Designing a minibinder against NADH-quinone oxidoreductase subunit F

The target is NADH-quinone oxidoreductase subunit F from Spirochaetota.

Target sequence: MNNSQKNGDSIHVSVCTGTNCAFRGASQLVEALRAEKDIQEHCIIDEMSCPNKVCDHSRRSPVVKIDGDYILEAKLEAIMDDVHTRIEKKREAKP

Starting binder: SPSNARNDRIARNLERLLKEQIQEFKDYLRKYGLSPEAKPLPGSKASPEEIYEGRMMLENIEENKRLFAGFLDMIAARKAAQQ

The two are predicted to dock like this:
């Protein structure tokens, strides 16, 4: 609900929470992301069903999508690095 | 501890998801006339794609059972280390 008011500048992070991704830590990943200050300030987080072909029937899970780009076998560090890069690019675009 | 309570909630949710996944698989087997090994029973009209999908469902369930057992072992080990 509060996240809908961030649309124009927010980074959209979708975490797959389908069953197979859940067994590979997706729930813990969502919780960890929601606790990060940079995520709270810059991102809208939602959950999505696991697209089997993107994750190769769970072989590449958990799957996270950031503004249309996929991270496979996603870990918190990789997601944070990607988000930080996007934040820095937005700062550079606004001199 | 808050960490133990969180892990217990996750374990209960994973158990629920696994039970649902197994039920969906059983319903799929019945619908397509497949054995518990996802192989065609006599009279099955399942296509090769439907048989393959059943095989993938089975493989995912078996892997998730193994991952669940590992998660429960991790929980038990953490609780023992806190004693």
């Amino acid at each position: 609900m509060n996240n809908s008011q961030k649309n124009g500048d927010s980074i959209h992070v979708s975490v797959c929470t389908g069953t197979n991704c859940a067994f590979r830590g997706a729930s813990q990943l969502v919780e960890a992301l929601r606790a990060e200050k940079d995520i709270q300030e810059h991102c809208i987080i939602d959950e999505m069903s696991c697209p089997n072909k993107v994750c190769d029937h769970s072989r590449r899970s958990p799957v996270v999508k950031i503004d249309g780009d996929y991270i496979l076998e996603a870990k918190l560090e990789a997601i944070m690095d990607d988000v930080h890069t996007r934040i820095e690019k937005k700062r550079e675009a606004k001199p | 501890s808050p960490s133990n309570a969180r892990n217990d909630r996750i374990a209960r949710n994973l158990e629920r998801l696994l039970k649902e996944q197994i039920q969906e698989f059983k319903d799929y087997l019945r619908k397509y006339g497949l054995s518990p090994e996802a192989k065609p029973l006599p009279g099955s009209k399942a296509s090769p794609e439907e048989i393959y999908e059943g095989r993938m469902m089975l493989e995912n369930i078996e892997e998730n059972k193994r991952l669940f057992a590992g998660f429960l072992d991790m929980i038990a080990a953490r609780k023992a280390a806190q004693q």

Every structure and outcome here is a computer prediction, and nothing has been measured in a lab.

1. Do R6Q, N60V and E63D improve predicted binding over the parent, meaning the best design so far? Result: No, it is far worse, and the model cannot place the binder reliably. In the parent, binder Arg6 forms a salt bridge with target Glu31, binder Asn60 rests against target Asn20, and binder Glu63 grazes target Arg24. Losing a polar side chain at 60 may matter, but the changes cannot be separated.

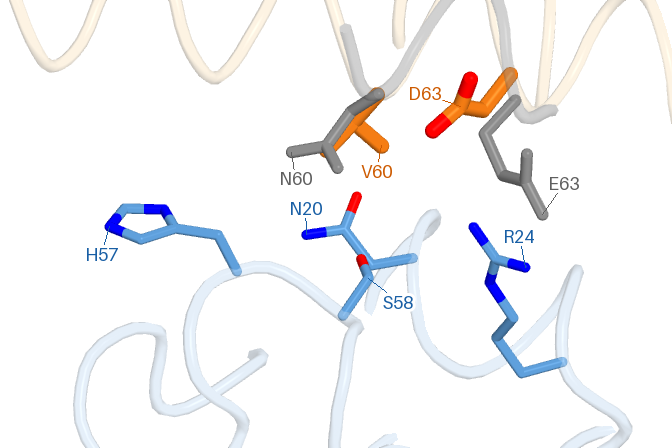
N60V and E63D, with old side chains in gray, new ones in orange, and target Asn20, Arg24, His57 and Ser58 in blue. These views use one predicted model apiece and draw its polar contacts as dashes; the discussion ignores those that don't recur across predictions.

2. True or false: with L14W and L17Y, the design is expected to bind less well than the parent. Result: True, far less well, with no dependable pose. Both leucines lie on the binder's first helix, where Leu14 presses against target Ala22 and Phe23, and Leu17 brushes those two and target Thr19. Large aromatic rings may not fit here.

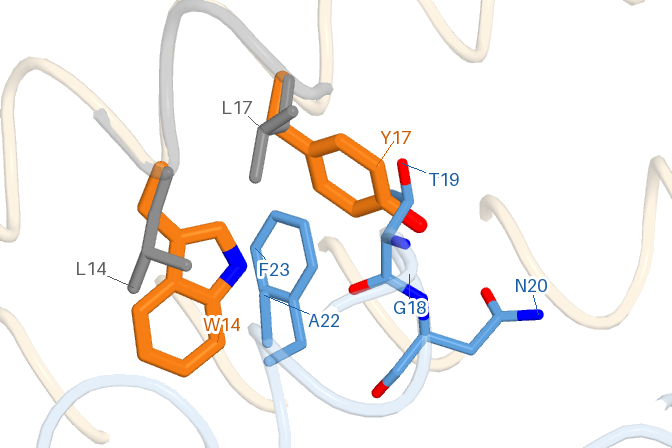
L14W and L17Y laid onto the parent's pose, near target Thr19, Ala22 and Phe23.

3. Is there any predicted binding benefit from L18K? Result: No benefit and no real harm, so the parent stays. Binder Leu18 lies against target Phe23, which lysine only skims. This hydrophobic contact seems dispensable on its own.

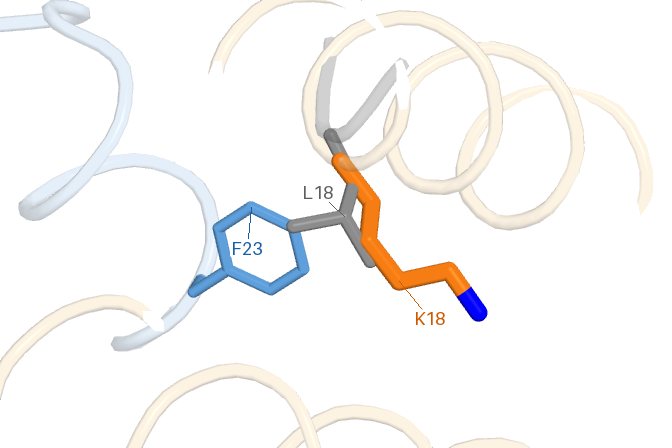
L18K beside target Phe23.

4. Is modelled binding impaired by L17W? Result: Yes, severely. Binder Leu17 lightly touches target Thr19, Ala22 and Phe23, but with tryptophan no convincing complex forms. A light contact evidently need not mean room for a bulky ring.

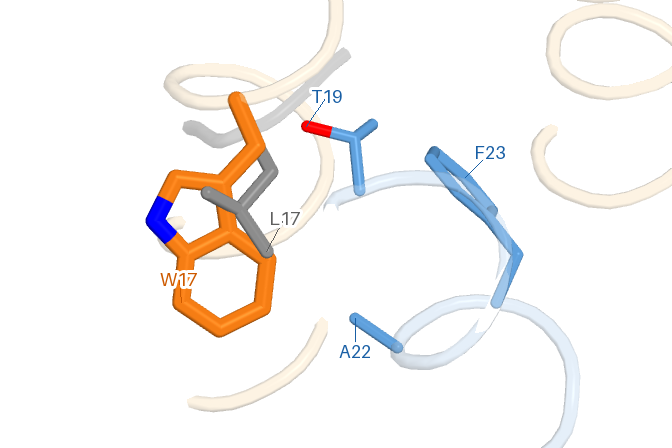
L17W near target Thr19, Ala22 and Phe23.

5. Do N60H and L67G leave predicted binding unchanged? Result: No, it falls sharply, and the binder's placement becomes uncertain. On the binder's second helix, Asn60 meets target Asn20, while Leu67 covers target Phe23 and Arg24. Glycine removes that cover and tends to loosen helices, and histidine adds bulk, so either could be responsible.

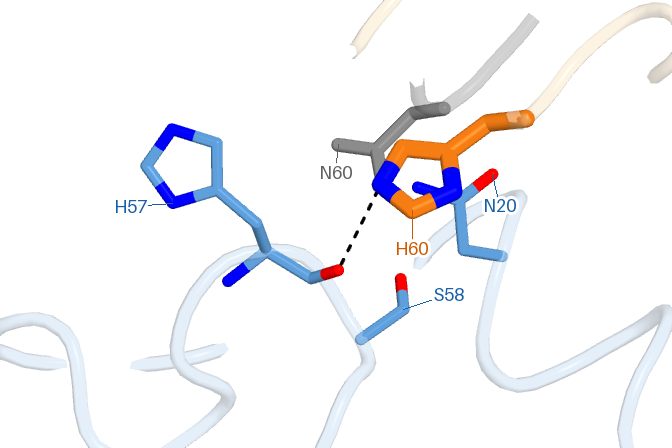
N60H near target Asn20, His57 and Ser58.

6. Are L17Q and G70A expected to strengthen, weaken or preserve binding? Result: They strengthen it, by this estimate, and both enter the parent. Where leucine made only glancing contact, binder Gln17 sits against target Thr19 and hydrogen-bonds to the backbone of target Thr17. Binder position 70 has no lasting target contact either way, though alanine may steady the helix. Binder Arg6 also goes from a salt bridge to simple packing with target Glu31. The new hydrogen bond is a plausible source of the gain, but neither change is tested alone.

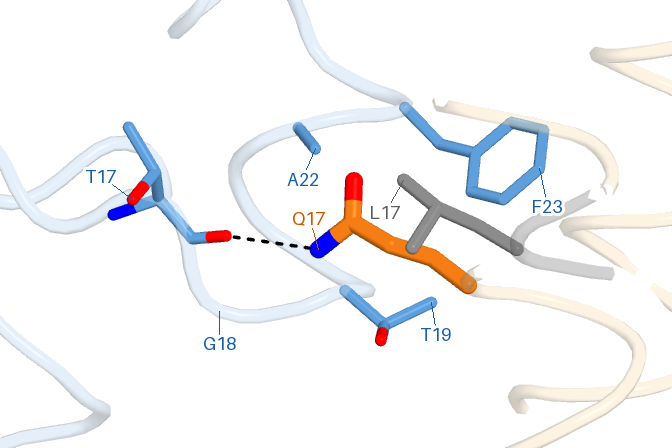
L17Q near target Thr17, Gly18, Thr19, Ala22 and Phe23.

7. Does D73A make the design bind better in the model? Result: No, predicted binding stays about the same, and the change is not kept. Neither aspartate nor alanine at this spot on the binder's second helix engages the target.

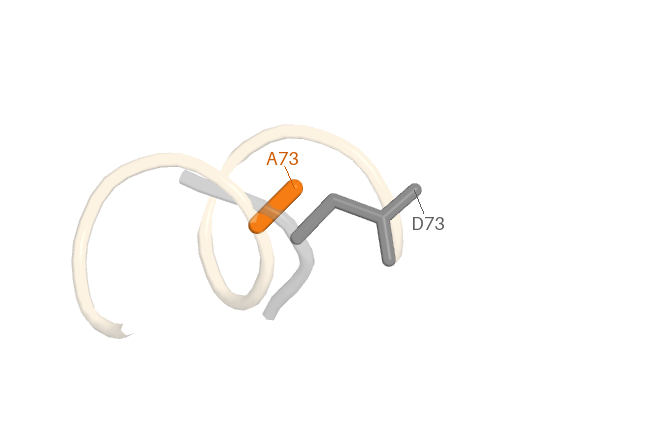
D73A, with no target residue close enough to show.

8. True or false: Q17A, N60H and N64S lower predicted binding. Result: True, by a wide margin, leaving no trustworthy pose. In the parent, binder Gln17 hydrogen-bonds to target Thr17, binder Asn60 to target Ser58, and binder Asn64 to target Asn20 and Arg24. Replacing these amides together probably dismantles the polar network, though each one's share is unknown.

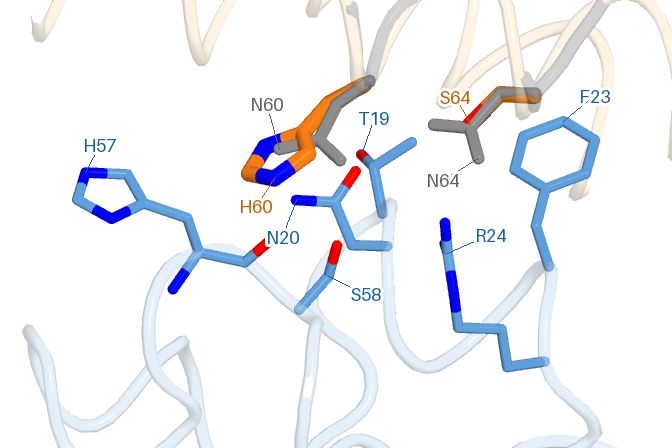
N60H and N64S laid onto the parent's pose, near target Asn20, Phe23, Arg24 and Ser58.

9. Do L14V and Q21V bring any computed binding benefit? Result: None; they are a major liability, and the binder finds no clear seat. Binder Leu14 normally contacts target Ala22 and Phe23, while binder Gln21 lies on target Thr19 and hydrogen-bonds to target Asn20. Valine is shorter, lacks a hydrogen-bonding side chain and suits helices less well, any of which could contribute.

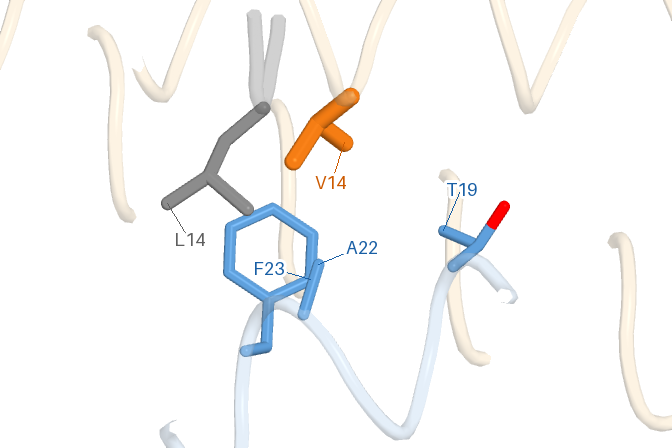
L14V near target Thr19, Ala22 and Phe23.

10. Is predicted binding impaired by I10V, L18A and N60M? Result: Yes, heavily, and no reliable complex emerges. The changes trim binder Ile10, which meets target Gln28, and binder Leu18, which meets target Phe23. They also remove the binder amide that bonds to target Ser58. Since position 18 tolerates lysine, the other two changes are likelier causes.

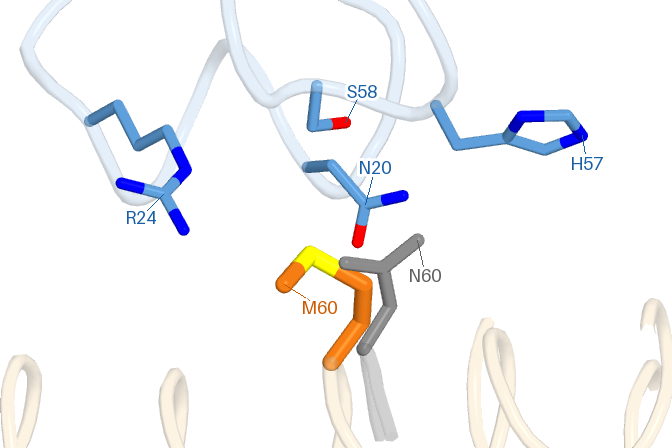
N60M near target Asn20, Arg24, His57 and Ser58.

11. Does M56F leave modelled binding unchanged? Result: No, it goes down. Methionine and phenylalanine at this position on the binder's second helix both rest on target His57, so the contacts do not explain the loss. A flexible chain may simply fit better than a rigid ring.

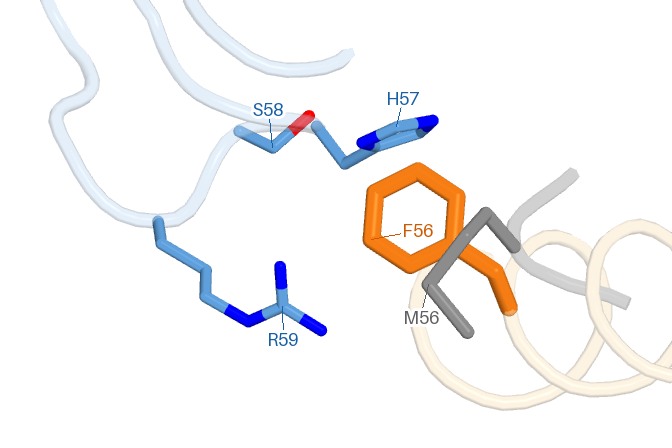
M56F near target His57, Ser58 and Arg59.

12. What is the best estimate for R6I: stronger, weaker or preserved binding? Result: Stronger, by this prediction, and the change joins the parent. Binder Arg6 has already lost its salt bridge to target Glu31, and isoleucine keeps the packing against that residue. Binder Phe71 also gains contact with target Gln28. In this parent, a compact nonpolar side chain seems to serve position 6 better than a long charged one.

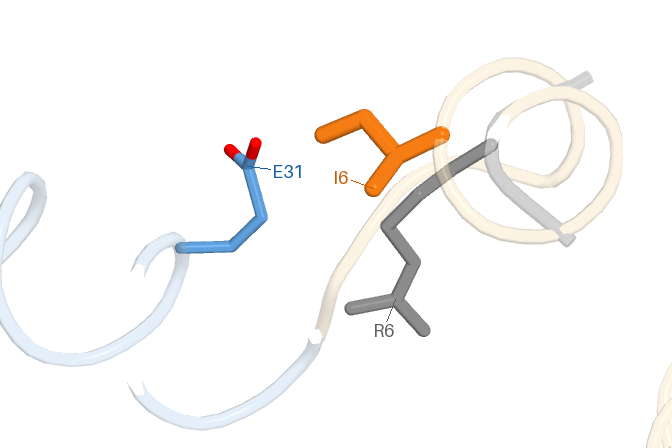
R6I beside target Glu31.

13. Do A5E and A69P improve predicted binding? Result: No, it gets worse. Neither binder position holds a target contact before or after, yet the pose shifts. Binder Ile6 moves from target Glu31 to Val30, and binder Arg9 switches its salt bridge from target Glu31 to Glu47. Binder Ile10 leaves target Gln28, while binder Asn7 gains a hydrogen bond to target Ser27. The added charge or a proline-distorted helix may act indirectly.

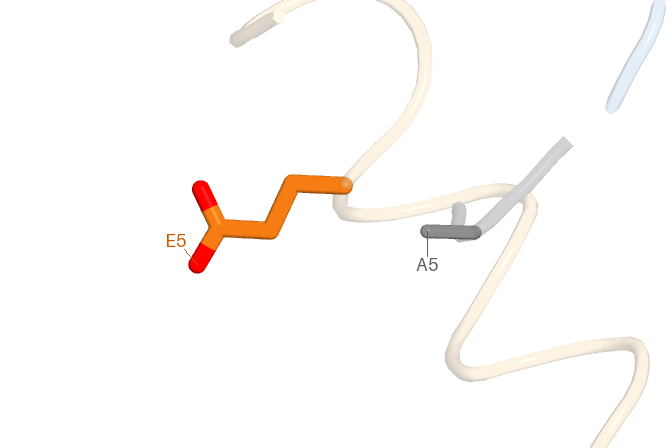
A5E, with the old binder laid onto the new pose and no target residue close enough to show.

14. True or false: with I10Q and E63W, expected binding falls below the parent's. Result: True, far below. Binder Ile10 nestles against target Ser27 and Gln28, but glutamine keeps neither contact. Binder Trp63, like the glutamate it replaces, only brushes target Arg24. Binder Ile6 and Arg9 also lose target Glu31, and binder Tyr52 loses its hydrogen bond to target Arg59. The losses along the first helix suggest I10Q, without clearing E63W.

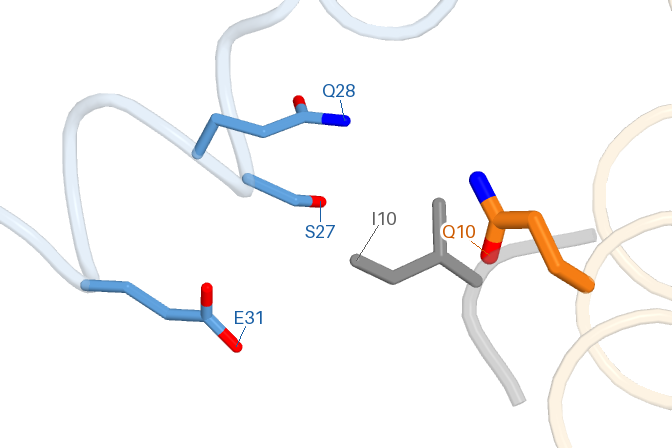
I10Q near target Ser27, Gln28 and Glu31.

15. Is any binding benefit predicted from Q17N? Result: None; it is a serious liability, with no credible pose. Asparagine keeps the amide of binder Gln17 but is one carbon shorter. It probably cannot both reach the backbone of target Thr17 and lie against target Thr19.

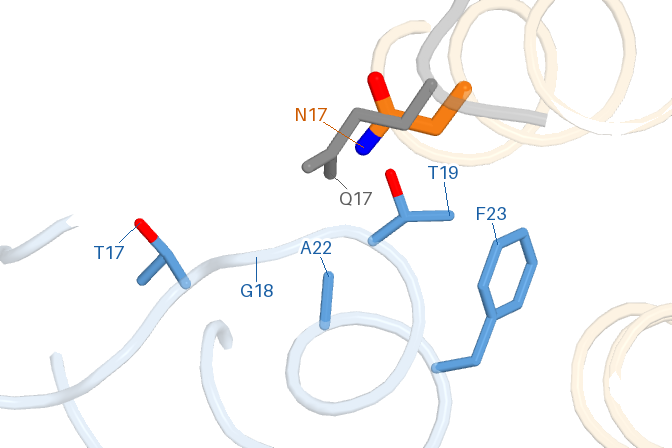
Q17N near target Thr17, Gly18 and Thr19.

16. Is computed binding impaired by I10V, L18A and N64I? Result: Yes, greatly, and the model cannot settle on a complex. Isoleucine cannot make the hydrogen bonds of binder Asn64 to target Asn20 and Arg24. However, I10V and L18A also appear in step 10, so reduced packing against target Ser27, Gln28 and Phe23 could be responsible too.

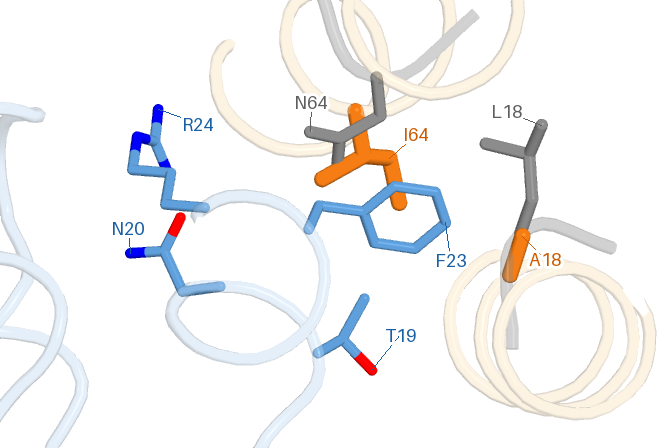
N64I and L18A near target Thr19, Asn20, Phe23 and Arg24.

17. Does I61V leave predicted binding unchanged? Result: Yes, essentially, and the parent stays. Binder position 61, on the second helix, makes no persistent target contact with either side chain, so losing a methyl group appears to matter little.

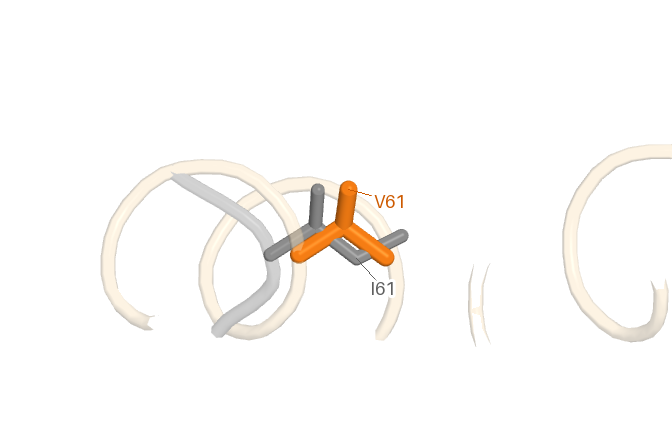
I61V, with no target residue within drawing range.

18. Are I61V, A69P and R78A expected to strengthen, weaken or preserve binding? Result: They strengthen it, by this estimate, and all three are kept. None of these positions on the binder's second helix steadily touches the target before or after, so the contacts offer no explanation. I61V alone is neutral and A69P belongs to a losing pair in step 13, but that does not isolate R78A as the cause.

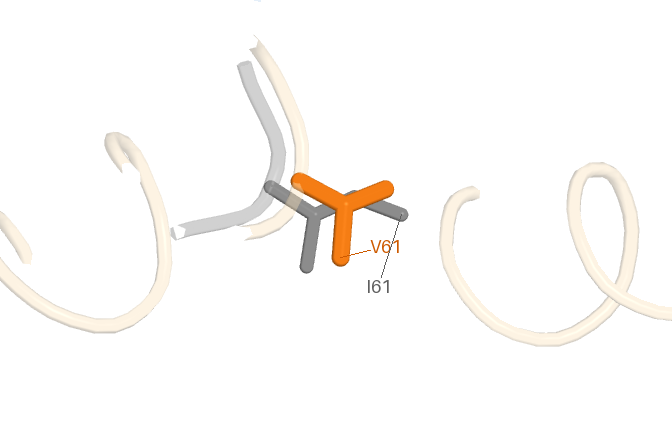
I61V in close-up, with no target residue near enough to draw.

19. Does M74T make the design bind better in the model? Result: No, predicted binding is about the same, and the change is dropped. Neither side chain at binder position 74, late in the second helix, keeps contact with the target.

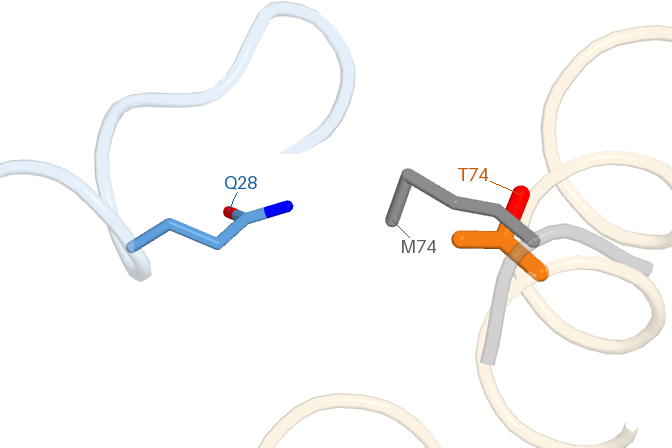
M74T near target Gln28.

The best design comes from step 18 and carries R6I, L17Q, I61V, A69P, G70A and R78A. It is predicted to bind far better than the start, with a confidently modelled interface.

Final binder: SPSNAINDRIARNLERQLKEQIQEFKDYLRKYGLSPEAKPLPGSKASPEEIYEGRMMLENVEENKRLFPAFLDMIAAAKAAQQ

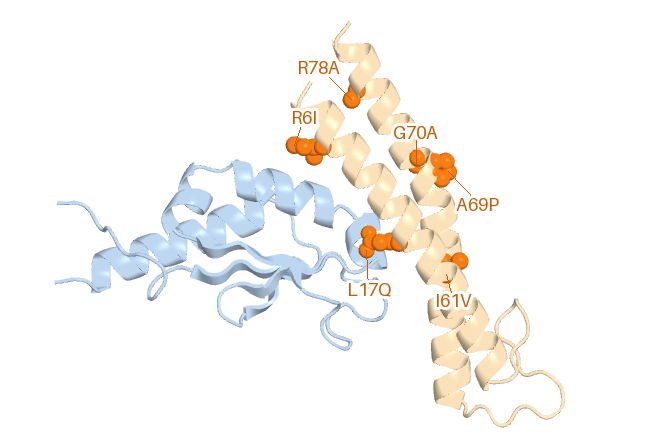
The final complex, with the target in pale blue, the binder in pale orange and side chains that differ from the start as orange spheres.

The predictions favor a binder that surrounds target Phe23 with hydrophobic side chains, here Leu14, Leu18, Leu67 and Phe68, although position 18 tolerates lysine. Beside that patch they favor amides: binder Gln17 for the backbone of target Thr17, binder Gln21 and Asn64 for target Asn20, and binder Asn60 for target His57 and Ser58. Position 17 has the clearest evidence, since both a shorter amide and a bulky ring fare far worse. Support for the other amides comes from their contacts and from combined changes.

Toward one end of the interface, the predictions favor binder Ile6 and Ile10 against target Glu31, Ser27 and Gln28, with binder Arg9 supplying the salt bridge. Toward the other, they favor methionine over phenylalanine at binder position 56, while binder Tyr52 and Glu53 hydrogen-bond to target Arg59 and His57, respectively. They argue against crowding the interface with new aromatic rings, replacing its amides or shortening several of its packing side chains at once.